Interviewer: How does a small helical binder cover a mostly nonpolar patch of helices while accommodating the charged side chains among them? That is the problem posed by this site on a tetracyclin repressor-like C-terminal domain-containing protein from Actinomycetes.

The target sequence is: MHHYFGSKDKLFLAAIQAPADPGDFLPEVLAGGRDDLGRNVVRMLLRVWDGPMRPAALALVRSAVTNEWSARLLREFLVSQVLRRVVGTLDMPAREREIRGSLAASQLIGLVVGRYVLKLEPLVSASPDWLAATVGPNVQRYLTGPIELPEP

The starting minibinder, 75 residues long, is: SPGEAVAEQLVRDVRAEAGDDGYATTPALTLFLNIGRLFARDLRRAIANGEPGLAALQQALSETEDFIQVHEDAL

In silico complex, binder last:
Amino acid sequence: MHHYFGSKDKLFLAAIQAPADPGDFLPEVLAGGRDDLGRNVVRMLLRVWDGPMRPAALALVRSAVTNEWSARLLREFLVSQVLRRVVGTLDMPAREREIRGSLAASQLIGLVVGRYVLKLEPLVSASPDWLAATVGPNVQRYLTGPIELPEP
Amino acid sequence: SPGEAVAEQLVRDVRAEAGDDGYATTPALTLFLNIGRLFARDLRRAIANGEPGLAALQQALSETEDFIQVHEDAL
């Protein structure tokens, strides 16, 4: 077990790991409760992609498109560390949470590809606040709003 | 190994995009390291739970550890 650090070492590790730990963003996403999830997830997504993590995010997306091992790694990361944590707080059956989380993820992936890969001009020029206000309700609908679930 | 090769390419891509600024590359490499560590944790859990395909799980874990090592060395 490698939990031993001096206080100086802990401060350094926290500084270099803070933007890379998805768990650090989860309290912010959940801060407004279930009715604000959609807006807050979009806001968090844009903060990651507009910040120092953009080179890493782009590199990973490019790798996943061309490499099956990388795609599997990204999928497991998204499922285990993002989707399950966001929808895990929702009071509904597990099958429904998985469907709703996957729908929300598809919308977020579409936004990322449109704004940062395809660079569709209206999405590139839009402010993060406008995107959160505009796309967030669509994400919110998938997470907590009315949908028709597919038959088992 | 596939994990080592993917990691080496990711390090090259990030450095090319960030230029000579080592400070700009640290958050990116830390993200890749964290992703690898979380996947390794899930593989270790699957092995401990006796999930089928032990040899394949062990191979995947070994490749993921190589991926992690490349990023640790680059930091």

Designer: All structures and binding effects here are predicted by a model, and none is measured. The binder's second helix supplies most of the starting interface, with L31, F32 and I35 against target residues including M53, A56, L60 and F77. From the other helices, binder V6 and F67 meet target W69.

Interviewer: What happens with A28S, T30S, L31F and D66Q?

Designer: Computed binding goes down, so the start stays. Binder T30 originally hydrogen-bonds to the backbone of target I16, while A28 and L31 rest on nonpolar residues. The variant cannot be placed reliably, leaving the cause open.

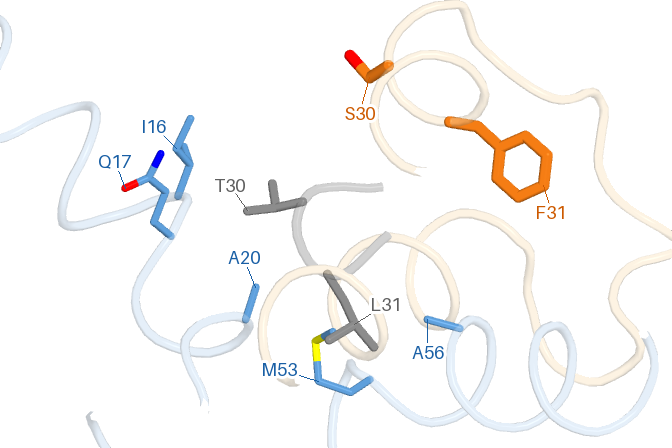
L31F and T30S overlaid on the earlier pose, with old side chains gray, new ones orange, and target I16, Q17, A20 and M53 blue. Only one of the repeated predictions is pictured each time, with dashes for its possible hydrogen bonds; a bond that most other predictions lack is treated as absent in the text.

Interviewer: And P27A with F32L?

Designer: Computed binding rises sharply, and both edits carry forward. Binder A27 only grazes target M53, where proline packed, and L32 keeps target A56 but leaves L60. The binder shifts, bringing its F39 against target R72. Smaller side chains may let the helix settle better, though neither edit is tested alone.

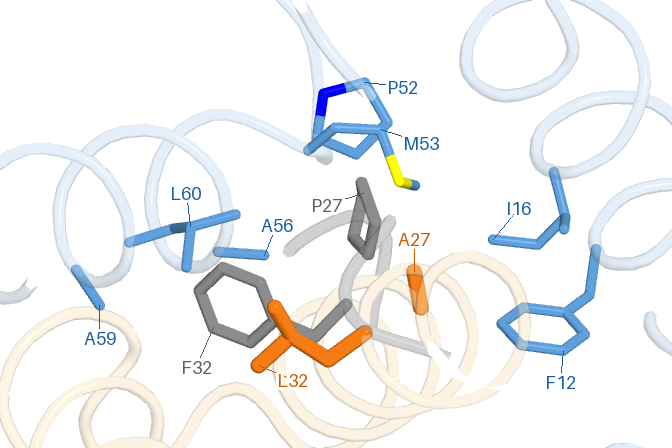
P27A and F32L beside target I16, M53, A56 and L60.

Interviewer: What about E17F, A24E, R41K and F67L?

Designer: They are expected to hurt, and are dropped. Binder F17 adds target L58 and A59, and E24 leans on target P52, but L67 loses target L73. That loss may matter, although the contacts do not settle it.

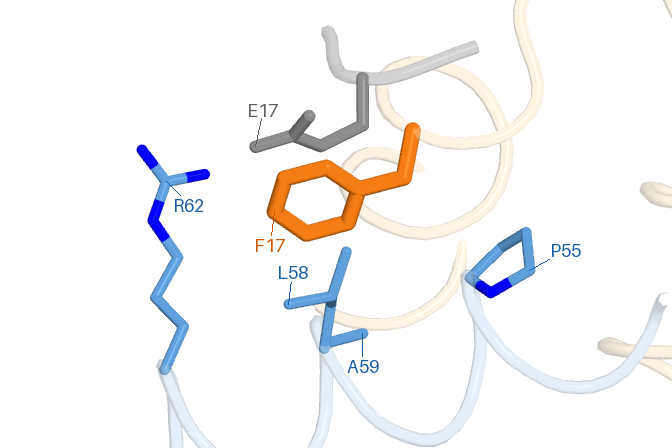
E17F with target P55, L58, A59 and R62.

Interviewer: How do G3A, Y23Q, A28L and E63D fare?

Designer: Computed binding falls steeply, with no dependable placement. Binder A28 sits against target P55 and A56, where leucine may be too bulky. Shortening binder E63 could also break its hydrogen bond to target W69.

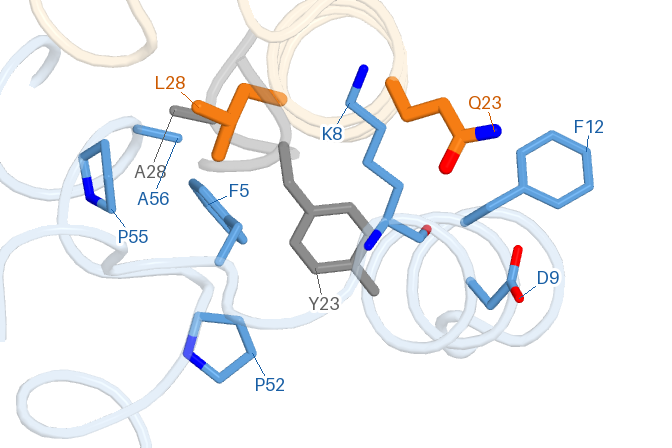
A28L and Y23Q with target F12, P52, P55 and A56.

Interviewer: What does I35P do alone?

Designer: It is expected to hurt badly. Binder I35 lies against target L73 and F77, and the variant finds no convincing pose. Proline probably both removes that packing and disturbs the main binding helix, since it lacks a backbone amide hydrogen.

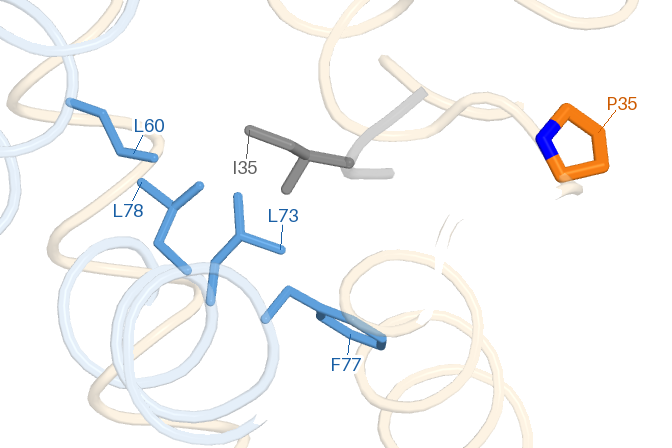
I35P overlaid on the earlier pose, near target L73 and F77.

Interviewer: Suppose the edits are L31G, A60M, F67I and L75H?

Designer: Computed binding goes down, and the pose moves. Binder L31 covers target A20, M53 and A56, packing that glycine largely gives up. Binder I67 loses target L73, as leucine did. Binder M60 gains target W69 and R72, apparently without making up the difference.

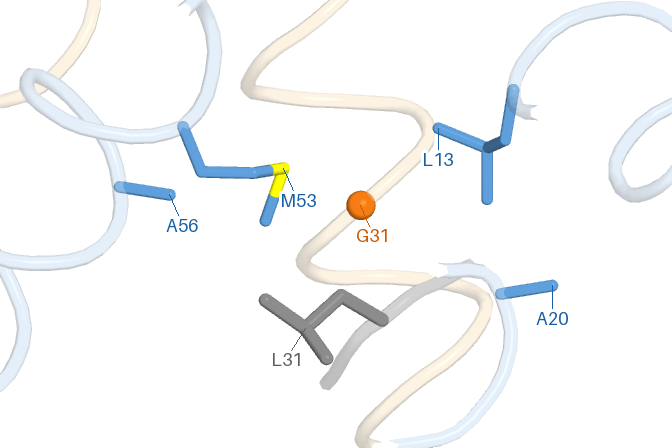
L31G with target L13, A20, M53 and A56.

Interviewer: And L10D, D13I, A28E and L32M?

Designer: A large drop in computed binding follows, and the pose is uncertain. Binder L10 packs against target A59 and L60, and binder A28 against target P55 and A56. Burying carboxylates there probably costs hydration with little in return, though no edit is isolated.

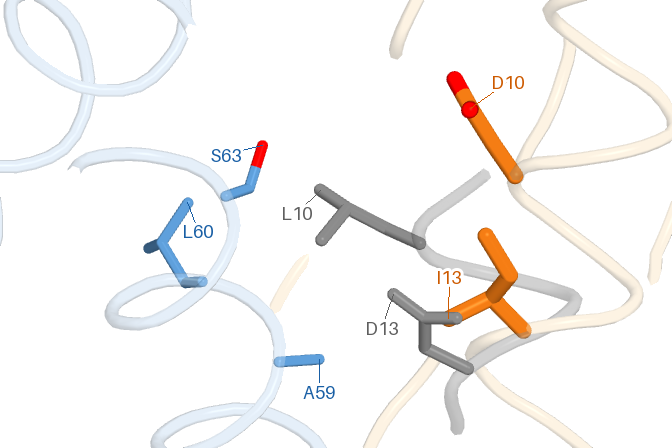
L10D and D13I overlaid on the earlier pose, beside target A59, L60 and S63.

Interviewer: What about L32K?

Designer: Computed binding goes far down, with no trustworthy arrangement. Binder L32 rests on target A56, and that nonpolar surface likely offers lysine's charge no partner.

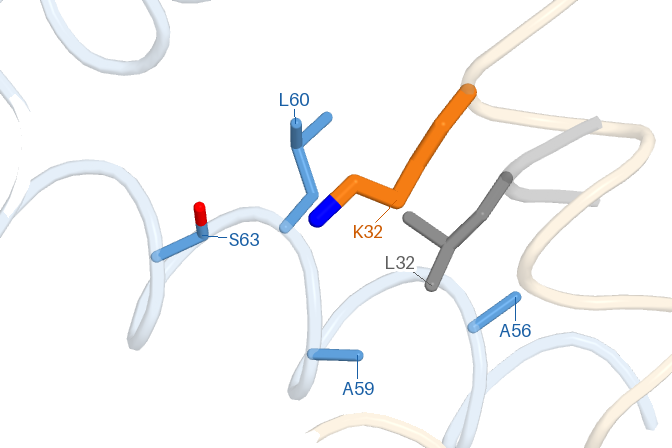
L32K with target A56, A59, L60 and S63.

Interviewer: How does the step with L10R, Y23W, A60K and A74G turn out?

Designer: It is expected to hurt greatly, and no clear pose emerges. Binder Y23 and A74 have no stable contacts, and A60 only brushes target R72. A charge replacing binder L10 is again a suspect, as is lysine near that arginine.

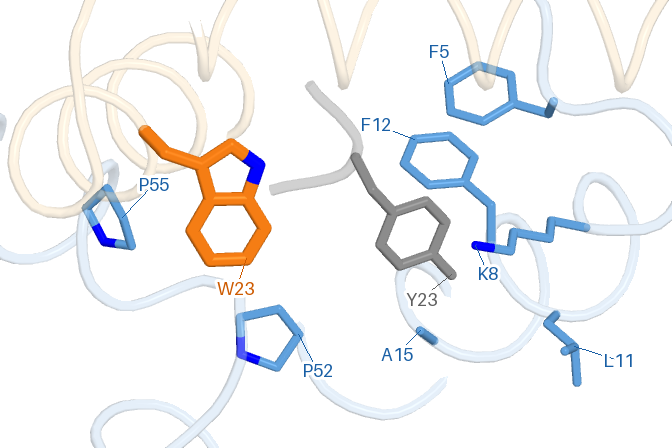
Y23W overlaid on the earlier pose, with target F12, P52 and P55.

Interviewer: What comes of T26R, L38F, F39W and Q59E?

Designer: Computed binding goes down. Binder R26 keeps target F12, F38 trades target F77 for A20, D21, P22 and Q81, and binder W39 adds target W69. Leaving F77 may be costly, but the contacts give no clear explanation.

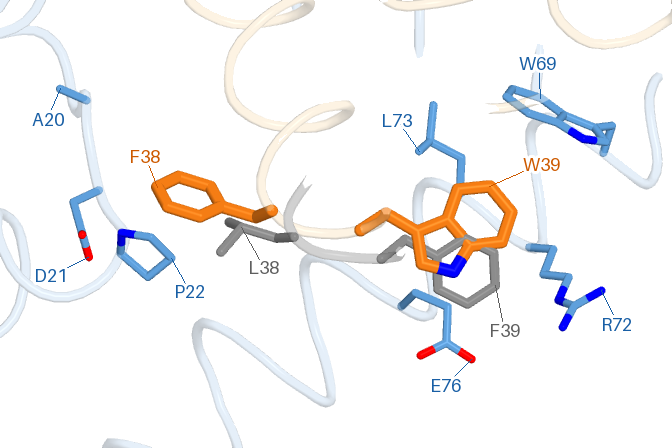
F39W and L38F with target A20, P22, W69, R72, L73 and E76.

Interviewer: And V6L?

Designer: Computed binding drops sharply, and the binder has no reliable position. Its V6 sits against target W69. Leucine is also nonpolar but reaches farther and branches differently, so shape seems to matter here.

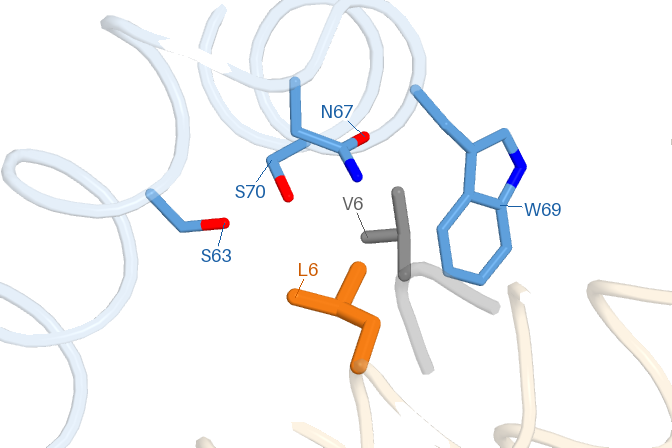
V6L beside target S63, N67, W69 and S70.

Interviewer: What about Y23W with T30V?

Designer: The pair is expected to hurt a great deal. Neither residue at binder position 23 makes a lasting contact. Position 30 moves from target F12 and I16 to L13, and binder D42 ends up near target E76. Repulsion between those acids may contribute.

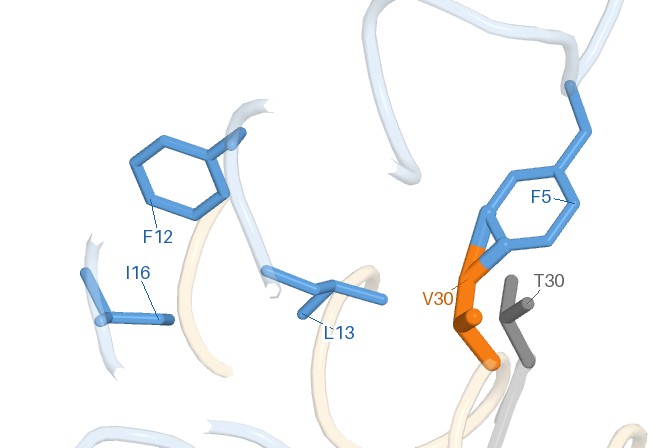
T30V with target F12, L13 and I16.

Interviewer: How about V6I, R41E, E63R and T64R?

Designer: Computed binding goes down heavily, leaving the pose unresolved. Binder V6, E63 and, faintly, T64 all touch target W69, with E63 accepting a hydrogen bond. Arginine's side chain cannot accept that bond, and the larger residues may crowd the ring.

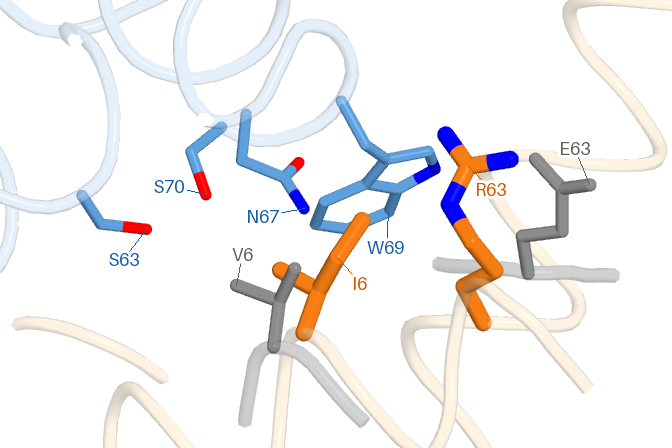
V6I and E63R overlaid on the earlier pose, around target N67 and W69.

Interviewer: What does G3M do?

Designer: It is expected to hurt severely, and no credible complex results. Binder G3 just skims target W69, so there may be no room for a long side chain. The best design so far still carries only P27A and F32L.

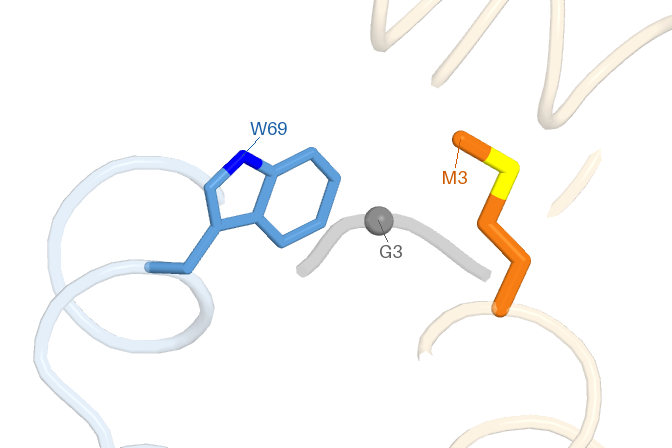
G3M overlaid on the earlier pose, next to target W69.

Interviewer: And F39W alone?

Designer: Computed binding goes up, and the edit is kept. Tryptophan retains target R72, L73 and E76 and also reaches W69, plausibly thanks to its larger ring. This suggests that the earlier set containing F39W suffered from its other edits, or from the combination.

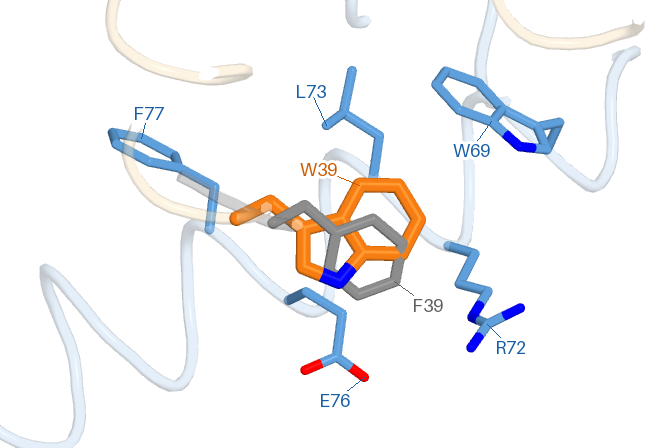
F39W among target W69, R72, L73 and E76.

Interviewer: What happens with A27V, A28S, L31F and W39R?

Designer: Together they are expected to help, and all are kept. Binder V27 stays on target P52, while S28 adds hydrogen bonds to the backbone of target P52 and A56. Binder F31 keeps target M53 and exchanges P22 for F77. Binder R39 gives up target W69 but keeps L73 and forms a salt bridge with E76, despite the like charge of R72 nearby. The new polar contacts may explain the gain, but no edit earns separate credit. A28S and L31F also belonged to a losing set, so their context seems to matter.

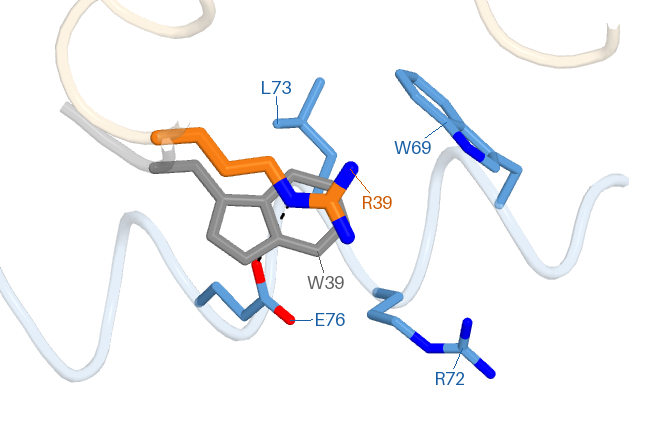
W39R with target W69, R72, L73 and E76.

Interviewer: Which design ranks highest overall?

Designer: That one, with computed binding far above the start. It differs by P27V, A28S, L31F, F32L and F39R.

Its sequence is: SPGEAVAEQLVRDVRAEAGDDGYATTVSLTFLLNIGRLRARDLRRAIANGEPGLAALQQALSETEDFIQVHEDAL

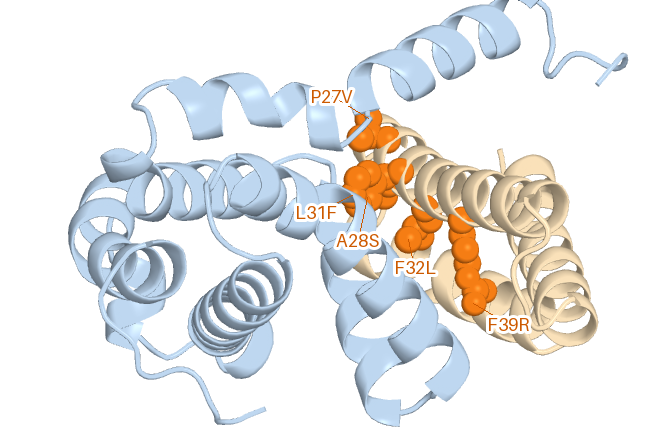
The whole final complex, with the target pale blue, the binder pale orange and side chains that differ from the start as orange spheres.

Interviewer: So what does this target want from a binder?

Designer: The predictions favor a nonpolar center on intact helices. Binder L10 and L32 cover target A56, A59 and L60, while binder F31 and I35 cover target M53, L73 and F77. Around target W69, they favor keeping binder G3, V6, F67 and the hydrogen-bonding E63.

Binder position 28 seems to need a small residue, with serine able to bond to the target backbone. At position 39, tryptophan outranks phenylalanine, and the top design uses arginine paired with target E76. The predictions argue against proline at 35, lysine at 32 and extra bulk at 3 or 6. Less certainly, because those edits come in groups, they disfavor charge at 10, large residues at 28 and glycine at 31.